Mutations in an antibody Fv directed at a UPF0033 domain-containing protein

Target, a UPF0033 domain-containing protein from a Gammaproteobacteria bacterium: MVNKYLNATNLVCPLPLLKTKLSLSGLKSGEILEVTATDPTSWDDFASYAKISGNKLLNAVKLEDIFVYTIEKK

Starting Fv: VH: QVQLQESGPGLVKPSETLSLTCTVSGGSMRIALDSWVRQPPGKGLEWIGYITYTGVTSYNPSLKSRLTISVDMSKSQFSLTLSSATAADTAVYYCARMAISSDLELKNYWGQGTLVTVSS VL: DIVMTQSPLSLPVTPGEPASISCRSSQSLLDNNGDSLLAWYLQKPGQSPQLLIYLASIRASGVPDRFSGSGSGTDFTLKISRVEAEDVGVYYCMQYVASERTFGQGTRLEIK

Folding the sequences together gives this model.
Amino acid sequence: MVNKYLNATNLVCPLPLLKTKLSLSGLKSGEILEVTATDPTSWDDFASYAKISGNKLLNAVKLEDIFVYTIEKK
Amino acid sequence: QVQLQESGPGLVKPSETLSLTCTVSGGSMRIALDSWVRQPPGKGLEWIGYITYTGVTSYNPSLKSRLTISVDMSKSQFSLTLSSATAADTAVYYCARMAISSDLELKNYWGQGTLVTVSS
Amino acid sequence: DIVMTQSPLSLPVTPGEPASISCRSSQSLLDNNGDSLLAWYLQKPGQSPQLLIYLASIRASGVPDRFSGSGSGTDFTLKISRVEAEDVGVYYCMQYVASERTFGQGTRLEIK
């Protein structure tokens, strides 16, 4: 179940990640954030972020021109 | 410690190409937006353009027809060329990096700036 | 292009007193998430610019809490609660809602 949505479309690196960090800070452990982005740089950024931060990247998909990420707050 | 340093000729003849390189040292950041900004003597800041580490660019519309920005990840460098230089291109040129650091904080780094004079 | 207009262009201030700088944009700076994509920079004499505020109101790392940003959409304000001598320089707002970034013309803060 998604607890929060973040629309980061039309934003360029590093803004999708920055706003994700800010959104996650308001969530409790185990809560789920879904992020949409259009910057293809976000694909590598979100993978790196999950590794460094300890938040789990549960899913990452590309749907036409949009990327959708599902992240669990640690 | 991350440092940015501009390099390139300080004097460019009219109609020739202005070319600068920014070398980034002291960090290996993949999550970065690299920019060029210039400032004519005694005047305000003018954004030139940016490039992401994946090669996505955006250019100032007034310069776009003459402007190329590129990145070389293997050398930790990004570069600027501005063709058909005129006296109006005389300015201090800054490179800058906006990045998410390993401590997950937004960081903004600037070079010290280099004066480029376009004159015969 | 999104035009950024600052006022005043020159701001003489007595040390210890507050200062306020206005920035207005020709178009809304709101993104699809309702955040205002507005930054403030300071360029001290002889130095490179430095980031003070991003997302209209968030202080960059290491920036003293006497600096605060406010506003949304098209009207923005940078405030310094008590001006210190080290705050002298030119302040610029910059929009980054459009990929083509634009700076305001700058506000020169001086000690009188």

The site comprised a hydrophobic stretch from Val12 to Leu18, neighboring Lys19 and Lys21, an edge from Leu6 to Thr9, and a helical face from Pro40 to Ser53. Antibody residues are labelled heavy or light and numbered sequentially along each chain; unlabelled residues belong to the target. All structures and binding outcomes described here were computed, not measured.

The first mutant, heavy I31F, was predicted to be beneficial and was carried forward. The isoleucine had rested against Pro14, Leu17 and Asp45. The phenylalanine gave up Pro14 but reached Ser48 and Ile52, suggesting that a larger ring covered the helical face better.

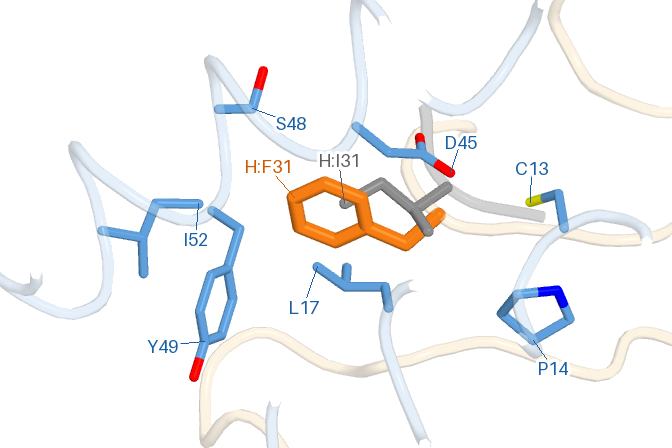
Heavy I31F near Leu17, Asp45 and Ile52, with the old side chain gray, the new one orange and target residues blue. Here and below, any dashes link polar atoms that lie close in one sampled model; the text counts only contacts that most of the models share.

Heavy Y53R/I100P/L104T was predicted to be strongly deleterious. The arginine formed a salt bridge with Asp45 but lost Thr41, the proline left Leu17 and Leu18 for Pro14, and the threonine lost Tyr49, Ile52 and Ser53. The new charge pair apparently could not offset the lost hydrophobic packing.

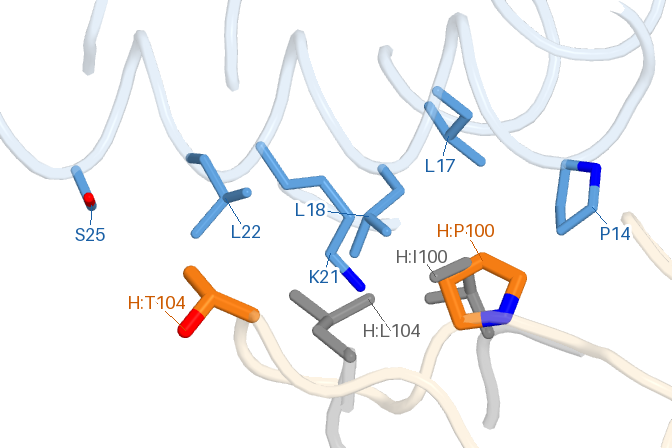
Heavy I100P/L104T near Leu17, Leu18 and Lys21, with the old binder laid onto the new pose.

A beneficial effect was predicted for heavy Y53H/M98V, which became the best design so far. The histidine preserved the tyrosine's hydrogen bond to Asp45 and touched Asp44, while valine, like methionine, met Pro14. Heavy Thr52 and heavy Thr54 gained packing nearby, perhaps because the smaller ring let their loop settle, although neither mutation was tested alone.

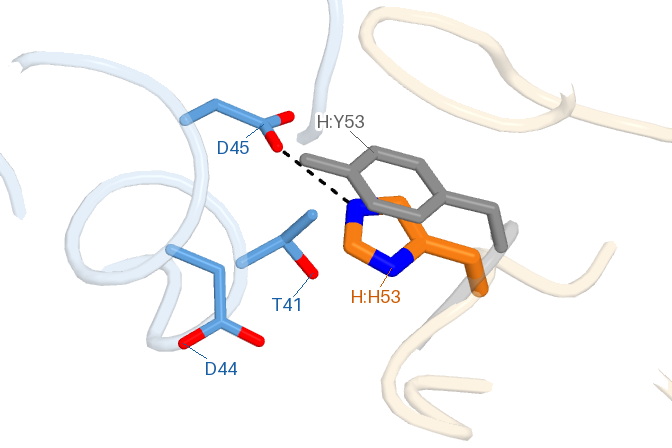
Heavy Y53H beside Thr41, Asp44 and Asp45.

Heavy S102P/L104G with light N33E was predicted to be beneficial, and all three were retained. The proline lay against Ile52, which serine had only grazed, while the glycine relinquished packing on Tyr49 and Ser53. The glutamate, longer than the loosely placed asparagine, contacted Leu6, Asn7 and Lys19 and hydrogen-bonded to the Asn7 backbone. The individual contributions were not separated.

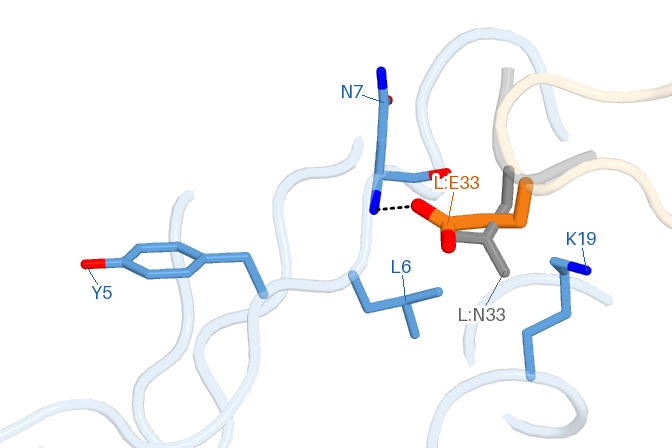
Light N33E beside Leu6, Asn7 and Lys19.

Against this new best design, heavy G104Q was predicted to be neutral and was not kept. Glutamine added contacts with Lys21, Tyr49 and Ser53, but heavy Ile100 lost Leu17 and Tyr49, so gains and losses may have cancelled.

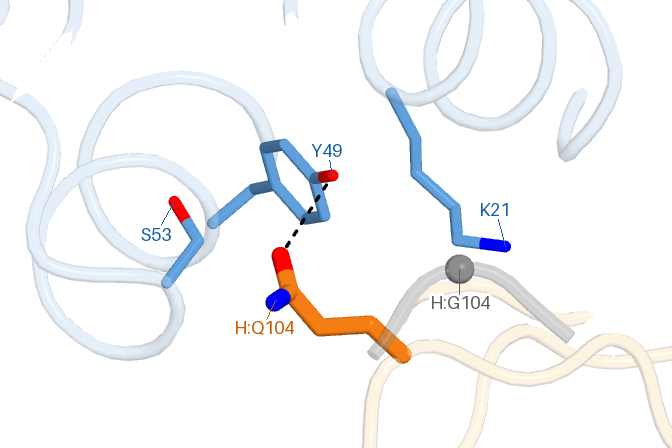
Heavy G104Q among Lys21, Tyr49 and Ser53.

Combining heavy P102S with light N32S/E33D was predicted to be deleterious. Light Ser32 lacked the asparagine's hydrogen bonds to Asn7 and Thr9, and light Asp33 exchanged the Asn7 backbone bond for a salt bridge with Lys19. Contact with Ile52 also faded. The shorter light-chain residues probably reached the polar edge less well.

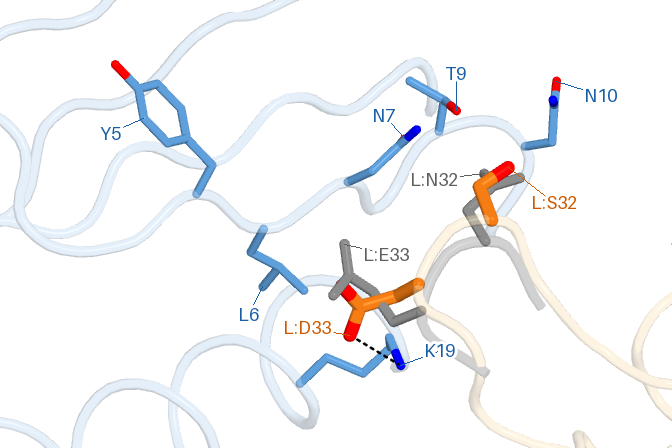
Light N32S/E33D near Asn7, Thr9 and Lys19.

For heavy T52I/T54L/S101P, the predicted effect was deleterious. Both threonines had hydrogen-bonded to Thr41, which their nonpolar replacements could only lean against, a plausible cost despite new contacts with Cys13 and Pro40. The backbone bond from heavy position 101 moved from Tyr49 to Lys21.

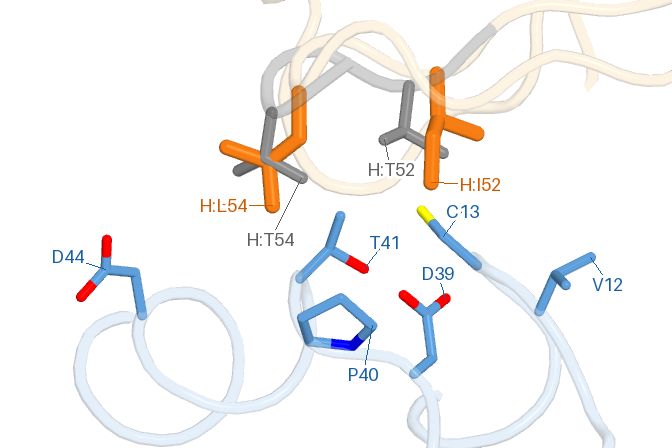
Heavy T52I/T54L around Cys13, Pro40 and Thr41.

The single mutation heavy A32P was predicted to be strongly deleterious. Both residues merely brushed Cys13, but heavy Arg30 lost its bonds to Asp44 and Asp45, and heavy Phe31 lost its backbone bond to Asp45. Proline restricts the backbone and probably distorted this loop.

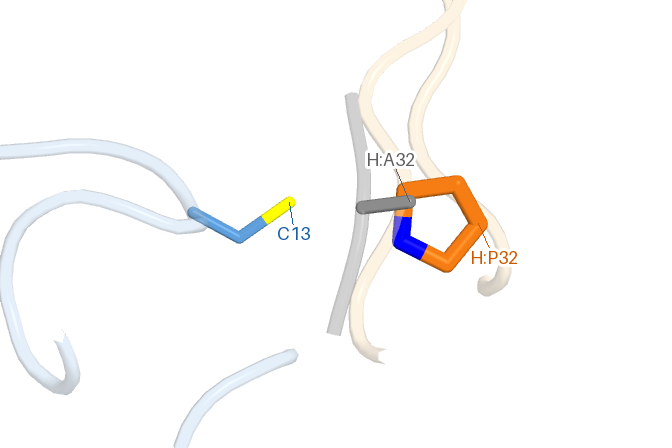
Heavy A32P next to Cys13.

Heavy I100L/P102S gave a neutral prediction and was set aside. Leucine kept Leu17, Leu18 and Tyr49 while losing Pro14, and serine still met Ile52. Neither isoleucine nor proline therefore appeared essential at these positions.

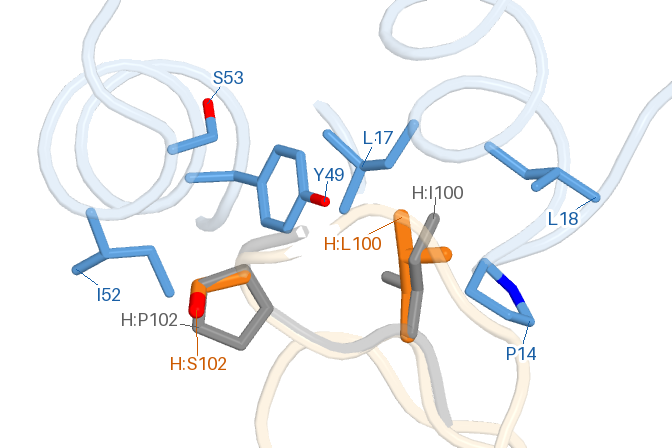
Heavy I100L/P102S near Leu17, Leu18, Tyr49 and Ile52.

With heavy V98F/P102V, the prediction was strongly deleterious. Direct contacts changed little, as the phenylalanine remained marginal to Pro14 and the new valine retained Ile52. However, heavy Arg30 and heavy Phe31 lost their bonds to Asp45, possibly because the added bulk displaced their loop.

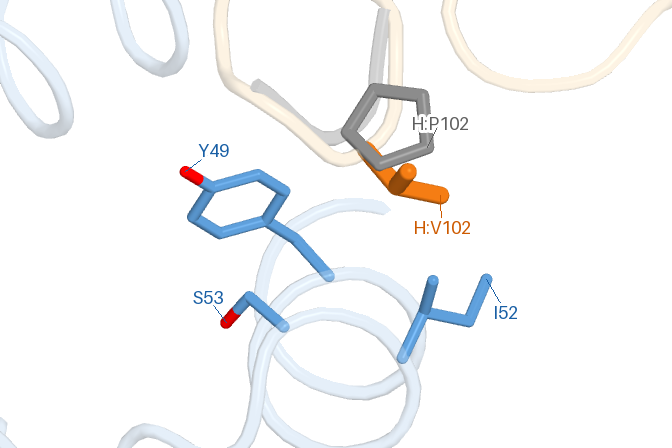
Heavy P102V beside Tyr49, Ile52 and Ser53.

Heavy A32L with light L37Q was predicted to be strongly deleterious. Neither position made much target contact before or after, yet heavy Arg30 and heavy Phe31 again lost their bonds to Asp45. The resemblance to heavy A32P suggested little room at that alanine, though the glutamine may have contributed.

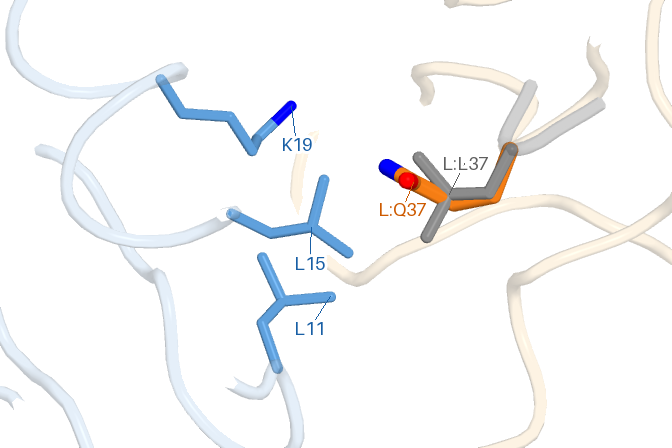
Light L37Q near Leu11, Leu15 and Lys19.

Pairing heavy L33I with light E33D had a deleterious predicted effect. The isoleucine contacted Pro14 instead of Val12, and heavy Thr52 lost Thr41. The aspartate kept the Asn7 backbone bond this time and paired with Lys19, but no longer packed against Asn7. Either mutation could have been responsible.

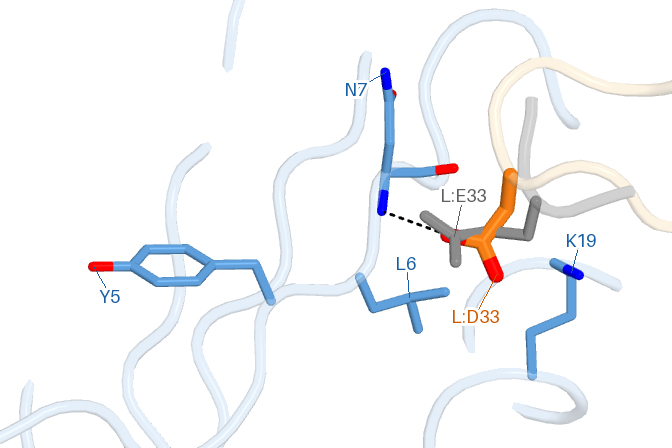
Light E33D beside Leu6, Asn7 and Lys19.

Heavy T54F/P102L was predicted to be deleterious. Leucine maintained contact with Ile52, whereas phenylalanine gained Pro40 but lost Asp44 and the hydrogen bond to Thr41. Heavy Arg30 also lost its salt bridge. As with leucine at heavy position 54, a large nonpolar group seemed a poor substitute for a hydroxyl.

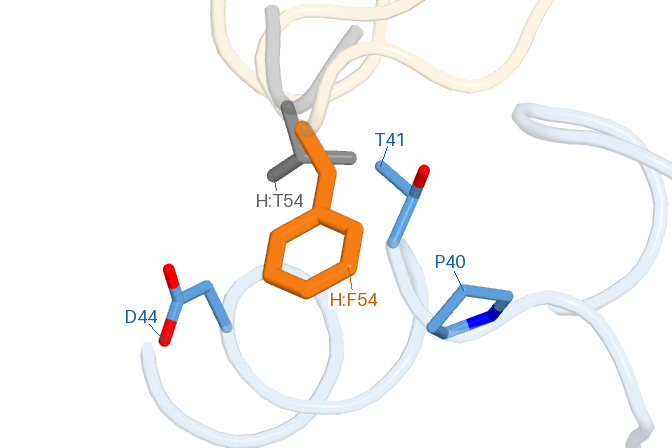
Heavy T54F against Pro40, Thr41 and Asp44.

On its own, light D31T was predicted to be strongly deleterious. The uncharged threonine gave up the salt bridge with Lys19 and only skimmed Leu11. Light Asn32 also lost bonds to Asn7 and the Thr9 backbone, implying that the charge pair helped position the loop.

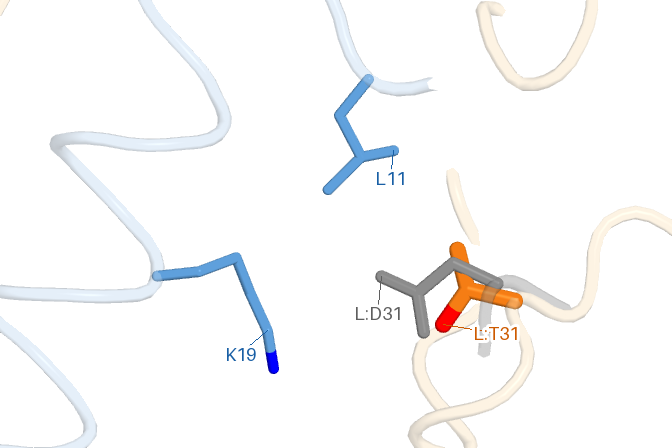
Light D31T near Leu11 and Lys19.

Heavy Y50F with light L37Y/R101T drew a deleterious prediction. Phenylalanine retained Val12, the new tyrosine packed more closely on Leu11 and Leu15, and threonine lost the arginine's faint contacts with Val12 and Leu15. These changes did not readily explain the result, but light Asn32 again lost bonds to Asn7 and Thr9.

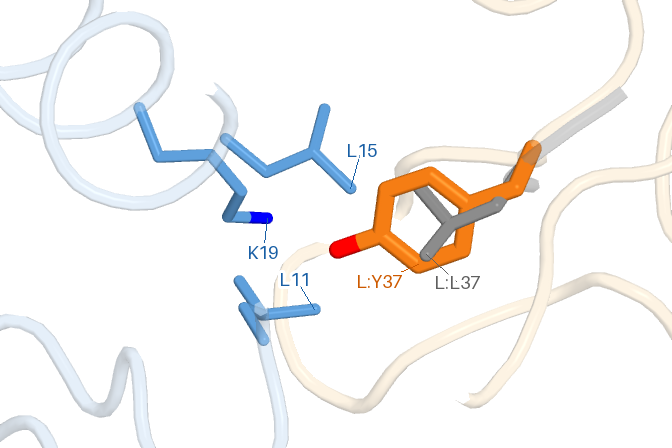
Light L37Y near Leu11, Leu15 and Lys19.

The mutant carrying heavy F31L/A32G and light E33Y was predicted to be strongly deleterious. Leucine fell short of Ser48, Tyr49 and Ile52, and tyrosine kept only Leu6 of the glutamate's partners. Glycine may also have loosened the heavy loop, where heavy Arg30 lost its salt bridge.

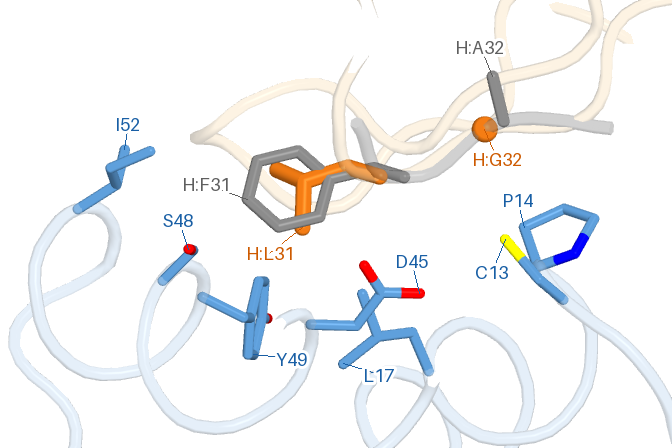
Heavy F31L/A32G near Cys13, Leu17, Asp45, Tyr49 and Ile52.

Heavy I100L/P102R with light E33N was predicted to be deleterious. Leucine and arginine preserved most of the earlier packing, but asparagine lost Asn7 and Lys19, and adjacent light Asn32 lost hydrogen bonds. Because heavy I100L had appeared in a neutral mutant, the other two mutations were the likelier causes.

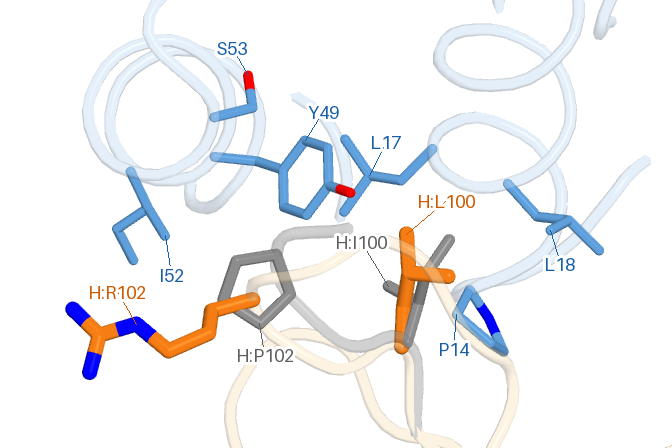
Heavy I100L/P102R near Leu17, Leu18, Tyr49 and Ile52.

The best design overall carried heavy I31F/Y53H/M98V/S102P/L104G and light N33E. Together these mutations were predicted to be strongly beneficial relative to the start, and the interface was modelled with confidence.

Final Fv: VH: QVQLQESGPGLVKPSETLSLTCTVSGGSMRFALDSWVRQPPGKGLEWIGYITHTGVTSYNPSLKSRLTISVDMSKSQFSLTLSSATAADTAVYYCARVAISPDGELKNYWGQGTLVTVSS VL: DIVMTQSPLSLPVTPGEPASISCRSSQSLLDNEGDSLLAWYLQKPGQSPQLLIYLASIRASGVPDRFSGSGSGTDFTLKISRVEAEDVGVYYCMQYVASERTFGQGTRLEIK

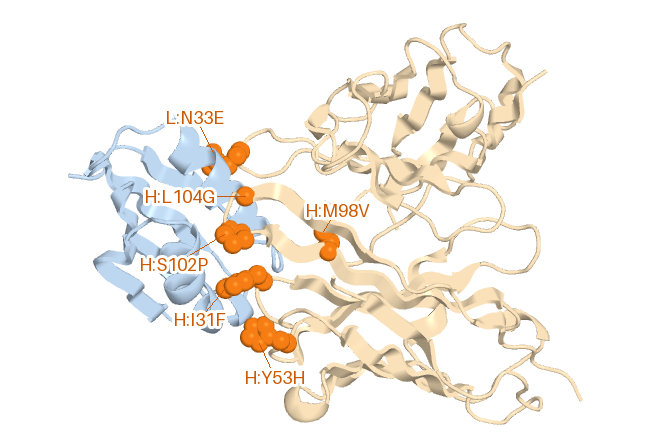
The final complex, with the target pale blue, the binder pale orange and side chains that differ from the start as orange spheres.

On the helical face, the predictions favored an aromatic ring at heavy position 31, with polar partners for Thr41 and Asp45 supplied by heavy Arg30, heavy Thr52, heavy His53 and heavy Thr54. The hydrophobic stretch suited isoleucine or leucine at heavy position 100, supported by heavy Leu33 and heavy Tyr50 on Val12. At Lys19 and the adjoining edge, they favored an acid at light position 31, a hydrogen-bonding amide at light 32 and the reach of glutamate at light 33.

Heavy positions 102 and 104 tolerated some variation. The predictions argued against removing the charge of light Asp31 or replacing heavy Ala32. From combined mutants only, they also disfavored a bulky ring at heavy position 98 and nonpolar replacements for the threonines that bonded to Thr41.